Substitutions in an antibody Fv against a Eubacteriales carrier domain

The site on this carrier domain-containing protein from Eubacteriales posed a mixed chemical problem. Its largely helical surface set methionine, valine and phenylalanine among many acidic side chains and a few lysines, so a binder had to cover nonpolar groups without stranding the charges beside them. The complexes were predicted rather than measured, and every effect on binding was assessed from their computed interfaces.

Target sequence: MKDEILEMIIKKAADIYKTDASQYAADTRFEEDYHAKSMDLVKIIGVLEDEFGLDINFMEFRRKKTFGEAAEYVASLAE

Starting Fv: VH: EVQLVESGAEVKKPGASVKVSCKASGYNFLLGRIHWVRQAPGQRLEWMGWIQPFNGRAKYSQKFQDRVTITRDTSASTAYMELSSLRSEDTAIYYCARHPNFLEAPNPDDDAYGLPYWGQGTLVTVSS VL: QSALTQPASVSGSPGQSITISCTGTSSDIGSDDYISWFQQHPGKAPKLMLYDDSKRASGVSSRFSGSKSGNTASLTISGLQAEDEADYYCSSNKNRSYVVFGGGTKLTVL

This is the structural model for those sequences.
């Protein structure tokens, strides 16, 4: 499940800035590498909430440093 | 390859219930909604509802919401549709169909890609 | 629950083009509503032909095309062939939560 969630995060992150998805990975950092804005996180969270029927806390998601850590957090909400 | 295999045909009396199964294979069952659609003989397709297998959340058409329950068993990769208080008008073929997930979309902005995968259909006959 | 309006039947000769219409209200076919088209031969499950208004499903011939304008969607089949004889249904995915089907159109190839 984490791997599928990570792929969704990568796919949406690439779509937002029209970049090649291959430049992103589990260790991609939201602030330092991707330079995420709050609206970018809202869009990524929206895809995950829609796909899994989850309520994802924005502040908890924002605390995750990397794409991989965010994927792991979202996967834990299914448990 | 993605497959949806439905349970066998059923004959029921008015007032009974029927539960049709849809066993999925060839993909991660937790990803992608499963829809139920029926078709009475010579009639149009009717959407009954869908389930999100990840969390079991379901949506129902207004017509069926009082009589239909859609569930799933994640350990068996199987969705179920149960229709209660059967009438002769419920005689139909009942299909399950799969709505693919975000990763399966070929374009990043493709978030509405229809129902490409269908079960073979289950004939339910309601007669006295 | 509403249904989208389709003509009951259409016909054409081999090699011709035909168009099947699918009309709804603004709540059934609005800007956030995605149209799909299905082909159904007798005794078979529906087959997805078009999705997202105009995109062809995998393996579908380029003879099939779709469009949406206002509250009307259209399926056009060019170069009609005998195997195109089938029932055709449109559907709208309303607010990504609810699906409504059209009444179906029987295509006869004469």
């Amino acid at each position: 499940m984490k791997d599928e969630i990570l792929e969704m995060i990568i796919k949406k992150a690439a779509d937002i800035y029209k970049t090649d998805a291959s430049q992103y990975a589990a260790d991609t950092r939201f602030e330092e590498d991707y330079h995420a804005k709050s609206m970018d996180l809202v869009k990524i969270i929206g895809v995950l909430e829609d796909e899994f029927g989850l309520d994802i806390n924005f502040m908890e998601f924002r605390r995750k440093k990397t794409f991989g850590e965010a994927a792991e957090y979202v996967a834990s909400l299914a448990e | 390859e993605v497959q949806l295999v439905e349970s066998g045909a059923e004959v029921k009396k008015p007032g009974a219930s029927v539960k049709v199964s849809c066993k999925a294979s060839g993909y991660n069952f937790l990803l992608g909604r499963i829809h139920w659609v029926r078709q009475a003989p010579g009639q149009r397709l009717e959407w009954m509802g869908w389930i999100q297998p990840f969390n079991g959340r379901a949506k129902y058409s207004q017509k069926f919401q009082d009589r239909v329950t859609i569930t799933r068993d994640t350990s068996a990769s199987t969705a179920y549709m149960e229709l209660s208080s059967l009438r002769s008008e419920d005689t139909a073929i009942y299909y399950c169909a799969r709505h693919p997930n975000f990763l399966e979309a070929p374009n990043p902005d493709d978030d509405a890609y229809g129902l490409p995968y269908w079960g073979q259909g289950t004939l339910v006959t309601v007669s006295s | 629950q509403s249904a989208l309006t389709q003509p009951a039947s259409v016909s054409g000769s081999p090699g011709q083009s035909i168009t099947i219409s699918c009309t709804g209200t603004s709540s059934d076919i609005g800007s956030d509503d995605y149209i799909s088209w299905f082909q159904q031969h007798p005794g078979k499950a529906p087959k997805l032909m078009l999705y997202d208004d105009s995109k062809r499903a995998s393996g579908v011939s380029s003879r099939f095309s779709g469009s949406k304008s206002g509250n009307t969607a259209s399926l056009t089949i060019s170069g009609l062939q005998a195997e195109d004889e089938a029932d055709y249904y449109c559907s709208s995915n309303k607010n990504r939560s609810y699906v409504v089907f059209g009444g179906g159109t029987k295509l006869t190839v004469l």

Heavy- and light-chain residues carry the prefixes H: and L:, and target residues carry none. Numbering is sequential along each chain and follows no antibody scheme.

In the starting model, H:L30 and H:L31 of CDR-H1 covered M1, with H:L31 also reaching E4, M8 and F52. CDR-H2 hydrogen-bonded to the target backbone from E51 to G53, while CDR-H3 lay along the helix running from E4 to D15. Each mutant was built on, and compared with, the best design up to that point, called the incumbent.

H:F102Y and H:A105L, made together in CDR-H3, were computed to be strongly positive for binding relative to the starting design. The tyrosine kept the phenylalanine's contacts, lying against M8, K11, K12 and V47 and forming backbone hydrogen bonds with K11 and E51. The leucine only grazed K11, without the backbone hydrogen bond that alanine had made. Elsewhere, H:D111 gained a salt bridge to K12, H:R57 met G53 and L:R96 met D50, while H:P108 drew away from D15. A ring bearing a hydroxyl plausibly suited this partly polar surface, but neither substitution could be credited separately. Both were carried forward in the new incumbent.

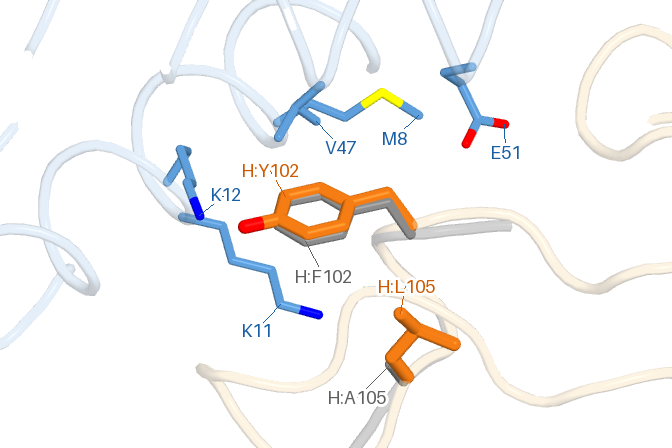
H:F102Y and H:A105L beside M8, K11, K12, V47 and E51, with old side chains in gray, new ones in orange and target residues in blue. Dashes in these pictures mark polar contacts in a single prediction; only those that persist from model to model count as bonds in the text.

H:Q52R, in CDR-H2, seemed to leave predicted affinity about where it was. Glutamine had hydrogen-bonded to the E51 backbone and rested against F52; the longer arginine did the same and also reached the D50 backbone and G53. However, H:R33 lost its own bond to the D50 backbone, H:R57 left G53, and the H:D111 salt bridge opened. The arginine apparently took over contacts that other residues had been supplying, and the incumbent stayed.

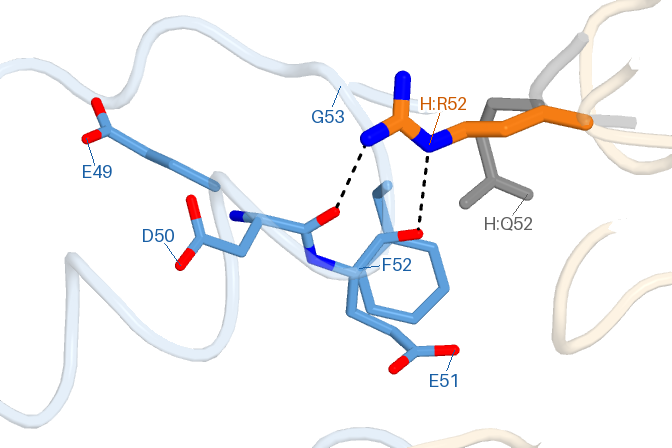
H:Q52R with target residues E49 to G53.

According to the prediction, H:L103E made the binder far worse at holding the target. This CDR-H3 leucine had lain against E7 and M8, and the mutant could not be placed on the target with confidence. Its contacts were therefore unknown, although a carboxylate would be expected to cover methionine poorly and to be repelled by E7.

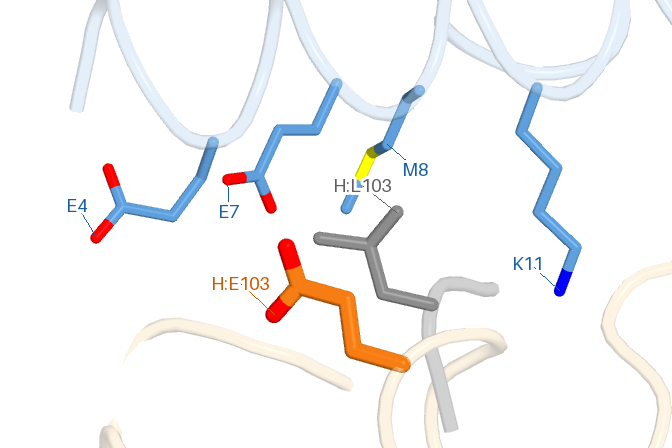
H:L103E laid onto the earlier design's pose, near E4, E7, M8 and K11.

The computed effect of H:P108H, further along CDR-H3, was negative for binding. Proline had brushed K11 and D15, and histidine made similarly faint contact with D15 and K18. Meanwhile, H:D111 lost its salt bridge to K12 and came near the similarly charged D50. Because proline restricts the backbone, its main contribution may have been to the shape of the loop.

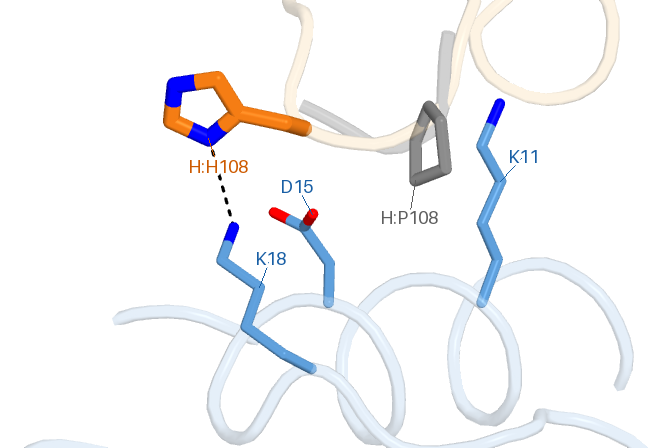
H:P108H near K11, D15 and K18.

H:L30E, in CDR-H1, appeared to lower predicted affinity. Leucine had sat against M1, whereas glutamate scarcely reached it, and the hydrogen bond from H:N55 to the F52 backbone also disappeared. The flexible, nonpolar methionine side chain was probably better served by a hydrocarbon partner than by a charge that needs to stay hydrated.

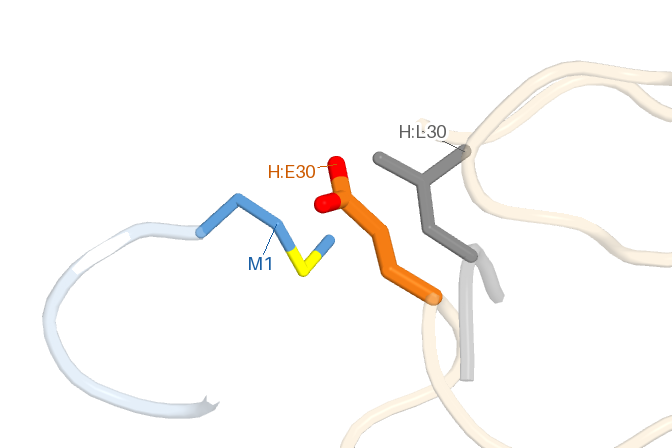
H:L30E next to M1.

With H:N101H, the binder was predicted to hold the target less well. This CDR-H3 asparagine had only skimmed M8 and E51, and histidine skimmed E51 alone. The larger changes lay elsewhere: H:L31 lost M8, H:R57 moved from G53 to L54, and H:D111 approached the acidic D15. The bulkier ring may have disturbed neighbouring residues without adding a useful contact of its own.

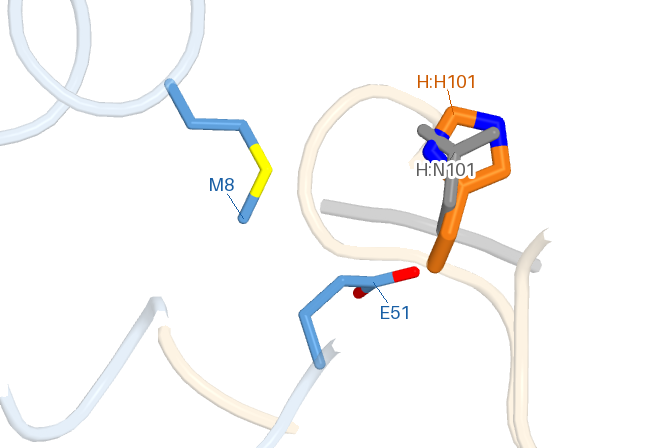
H:N101H near M8 and E51.

Against the incumbent, H:N107E was computed to be essentially flat for binding. Neither side chain at this CDR-H3 position made lasting contact with the target, which probably explained why the added charge was tolerated. The contact of H:R57 with G53 and the salt bridge from H:D111 to K12 were both lost, suggesting that neither was indispensable. The substitution was not kept.

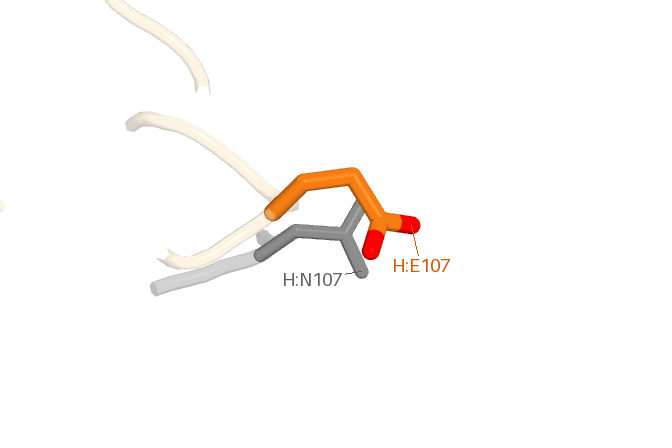
H:N107E, with no target residue close enough to be drawn.

H:L103K seemed to leave predicted affinity far lower. As with glutamate, replacing the leucine that covered E7 and M8 gave no reliable model of the complex. Lysine might in principle have paired with E7, yet it fared as poorly as the acid. The failure of both charges suggested that the position needed nonpolar bulk against M8.

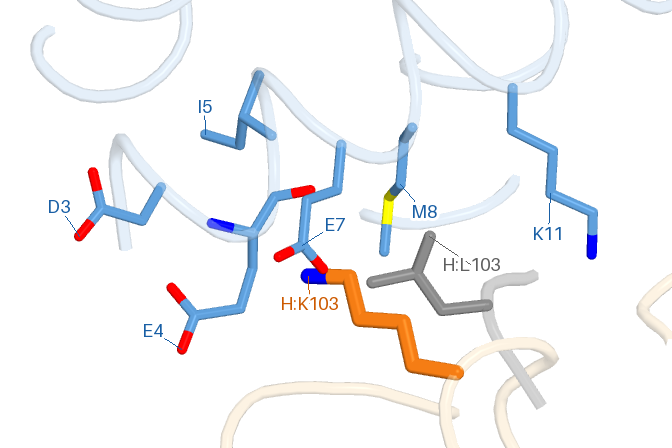
H:L103K laid onto the earlier design's pose, near E4, E7, M8 and K11.

According to the prediction, H:D109G made the binder better at holding the target. The CDR-H3 aspartate had made only glancing contact with D15 and K18, whereas glycine hydrogen-bonded to D15 through its backbone. With no side chain and greater conformational freedom, glycine probably let the main chain approach D15, and it also removed a negative charge from beside that acid. This mutant became the incumbent.

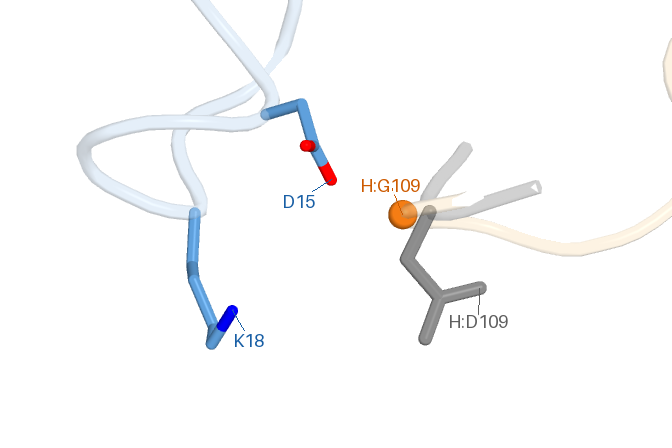
H:D109G near D15 and K18.

The CDR-H1 pair H:L31F and H:R33I was computed to be negative for binding against the new incumbent. Leucine had spanned M1, E4, M8 and F52, but phenylalanine retained only E4 and F52. Isoleucine, whose side chain cannot donate a hydrogen bond, lost the arginine's link to the D50 backbone and merely brushed D50 and E51. In addition, H:L30 left M1, H:G32 lost its backbone bond to E51, and H:D111 neared D15. Both nonpolar and polar contacts thus suffered, and the cost could not be divided between the substitutions.

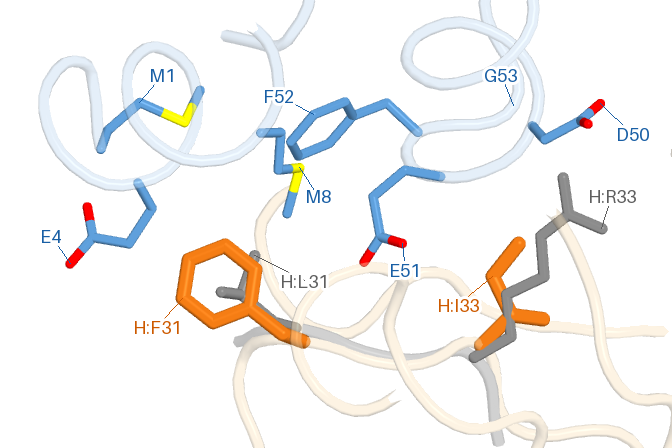
H:L31F and H:R33I with M1, E4, M8 and D50 to G53.

H:L31I alone also appeared to reduce predicted affinity. Isoleucine kept M1, E4 and F52 but no longer reached M8. The two side chains are isomers of similar hydrophobicity, so the difference was probably one of shape: isoleucine branches closer to the backbone and seemed unable to fill the same space.

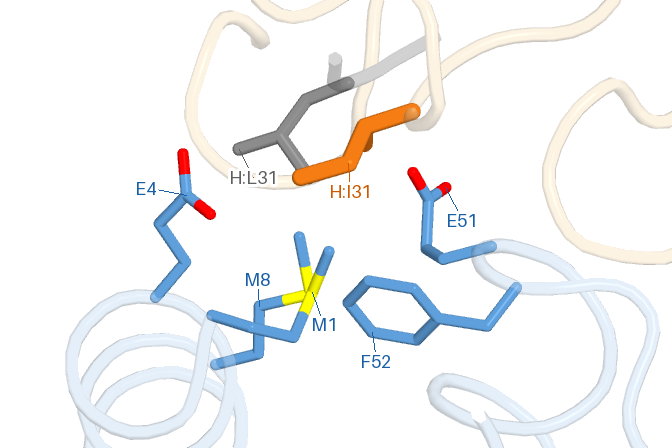
H:L31I among M1, E4, M8, E51 and F52.

H:Y102Q was predicted to make the binder much worse at holding the target. Glutamine still touched M8 and V47 and lay against E51, keeping the backbone bond there, but it gave up the tyrosine's contacts with K11 and K12. The loop rearranged, with new backbone bonds from H:L103 to K11 and from H:P108 to K12, while H:G109 lost D15 and H:D111 lost K12. A broad aromatic ring, whether phenylalanine or tyrosine, apparently covered the hydrocarbon stems of the lysines in a way that a slender amide could not.

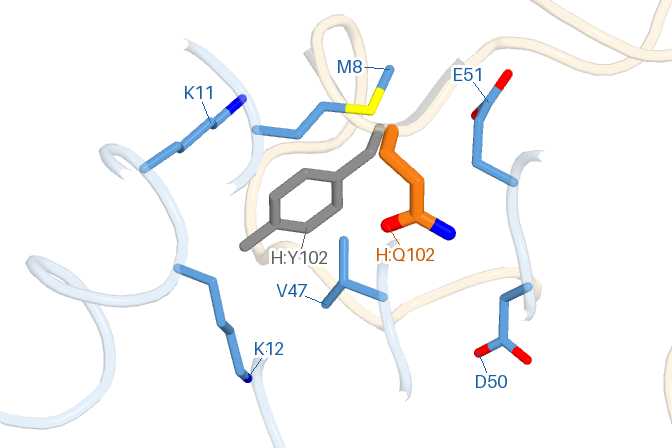
H:Y102Q with M8, K11, K12, V47, D50 and E51.

The computed effect of H:G109K on binding was negative. Glycine's backbone hydrogen bond to D15 vanished, and lysine made only the weak contacts with D15 and K18 seen earlier for aspartate. A positive charge offered no evident benefit here, which suggested that glycine's advantage owed more to backbone access than to charge.

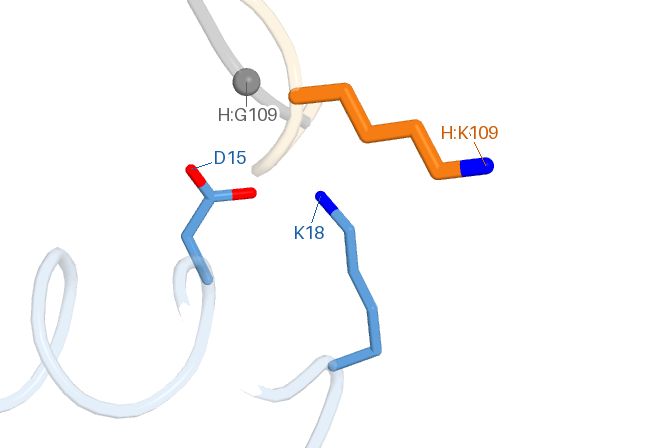
H:G109K near D15 and K18.

L:Y34H, in CDR-L1, seemed to leave predicted affinity unchanged. Neither tyrosine nor histidine engaged the target consistently, so exchanging one polar ring for another had little to act upon. The incumbent was retained.

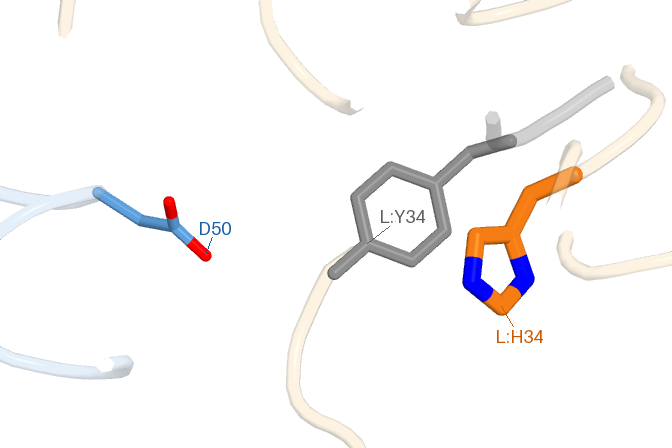
L:Y34H with the nearby target residue D50.

According to the prediction, H:L31I combined with H:F54A weakened the binder's hold on the target. This time the isoleucine touched M1, E4 and M8 but missed F52. In CDR-H2, the phenylalanine had rested on M1 and A78, and the smaller alanine lay against F52 instead. Isoleucine again failed to span both M8 and F52, although this mutant by itself could not show what the alanine contributed.

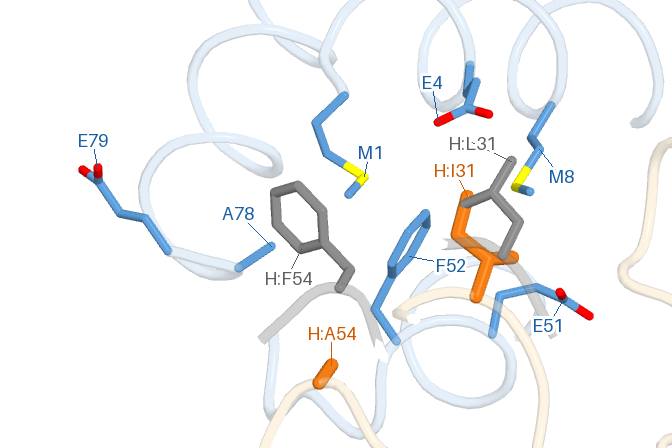
H:L31I and H:F54A with M1, E4, M8, F52 and A78.

H:L105R, in CDR-H3, was computed to be negative for binding. In the incumbent, the leucine now made a backbone hydrogen bond to K11, and arginine preserved it, so the contacts did not explain the decline. A positive side chain near K11 may have been unfavorable, but that remained conjecture.

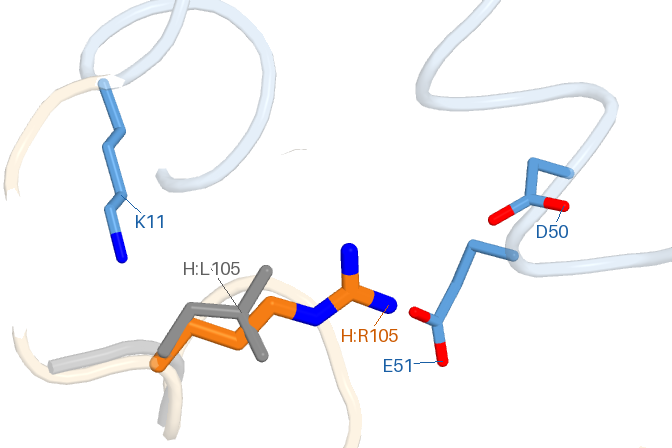
H:L105R near K11, D50 and E51.

H:F54A on its own appeared to raise predicted affinity. The ring's contacts with M1 and A78 gave way to slight contact with M1, F52, A78 and E79, and H:D111 moved close to D15, another acid. These changes did not account for the gain, though removing a bulky group may have let the surrounding loops settle more comfortably. Since the same substitution had lost ground when paired with H:L31I, the isoleucine was the likely liability in that pair. This mutant became the incumbent.

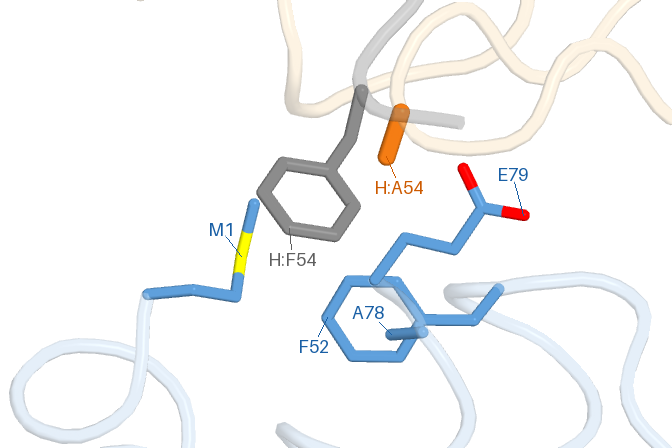
H:F54A near M1, F52, A78 and E79.

The best design overall therefore carried H:F54A, H:F102Y, H:A105L and H:D109G. Its interface was modelled with confidence, and its predicted binding was far better than that of the starting Fv.

Final Fv: VH: EVQLVESGAEVKKPGASVKVSCKASGYNFLLGRIHWVRQAPGQRLEWMGWIQPANGRAKYSQKFQDRVTITRDTSASTAYMELSSLRSEDTAIYYCARHPNYLELPNPGDDAYGLPYWGQGTLVTVSS VL: QSALTQPASVSGSPGQSITISCTGTSSDIGSDDYISWFQQHPGKAPKLMLYDDSKRASGVSSRFSGSKSGNTASLTISGLQAEDEADYYCSSNKNRSYVVFGGGTKLTVL

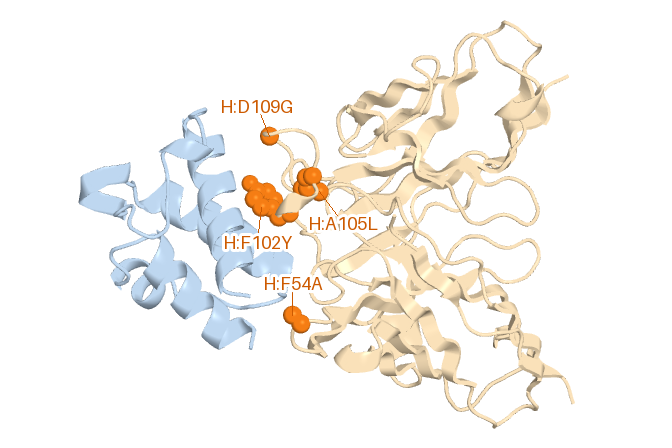
The whole final complex, with the target in pale blue, the binder in pale orange and the side chains that differ from the start as orange spheres.

Taken together, the predictions favored heavy-chain coverage of the nonpolar surface around M1, M8, V47 and F52. They called for an aromatic ring at H:102 across M8, K11, K12 and V47, and for leucines at H:103 against M8, at H:31 between M8 and F52, and at H:30 on M1. Hydrogen bonds from H:G32, H:R33, H:Q52 and H:N55 to the D50 to F52 stretch, mostly to its backbone, completed the modelled interface. Around this core, the predictions preferred alanine at H:54, glycine at H:109, asparagine at H:101, proline at H:108, and leucine over arginine at H:105. They disfavored either charge at H:103, an acid at H:30, glutamine in place of the ring at H:102, and even an isomeric replacement at H:31. Despite the target's many acidic residues, no added positive charge improved predicted binding.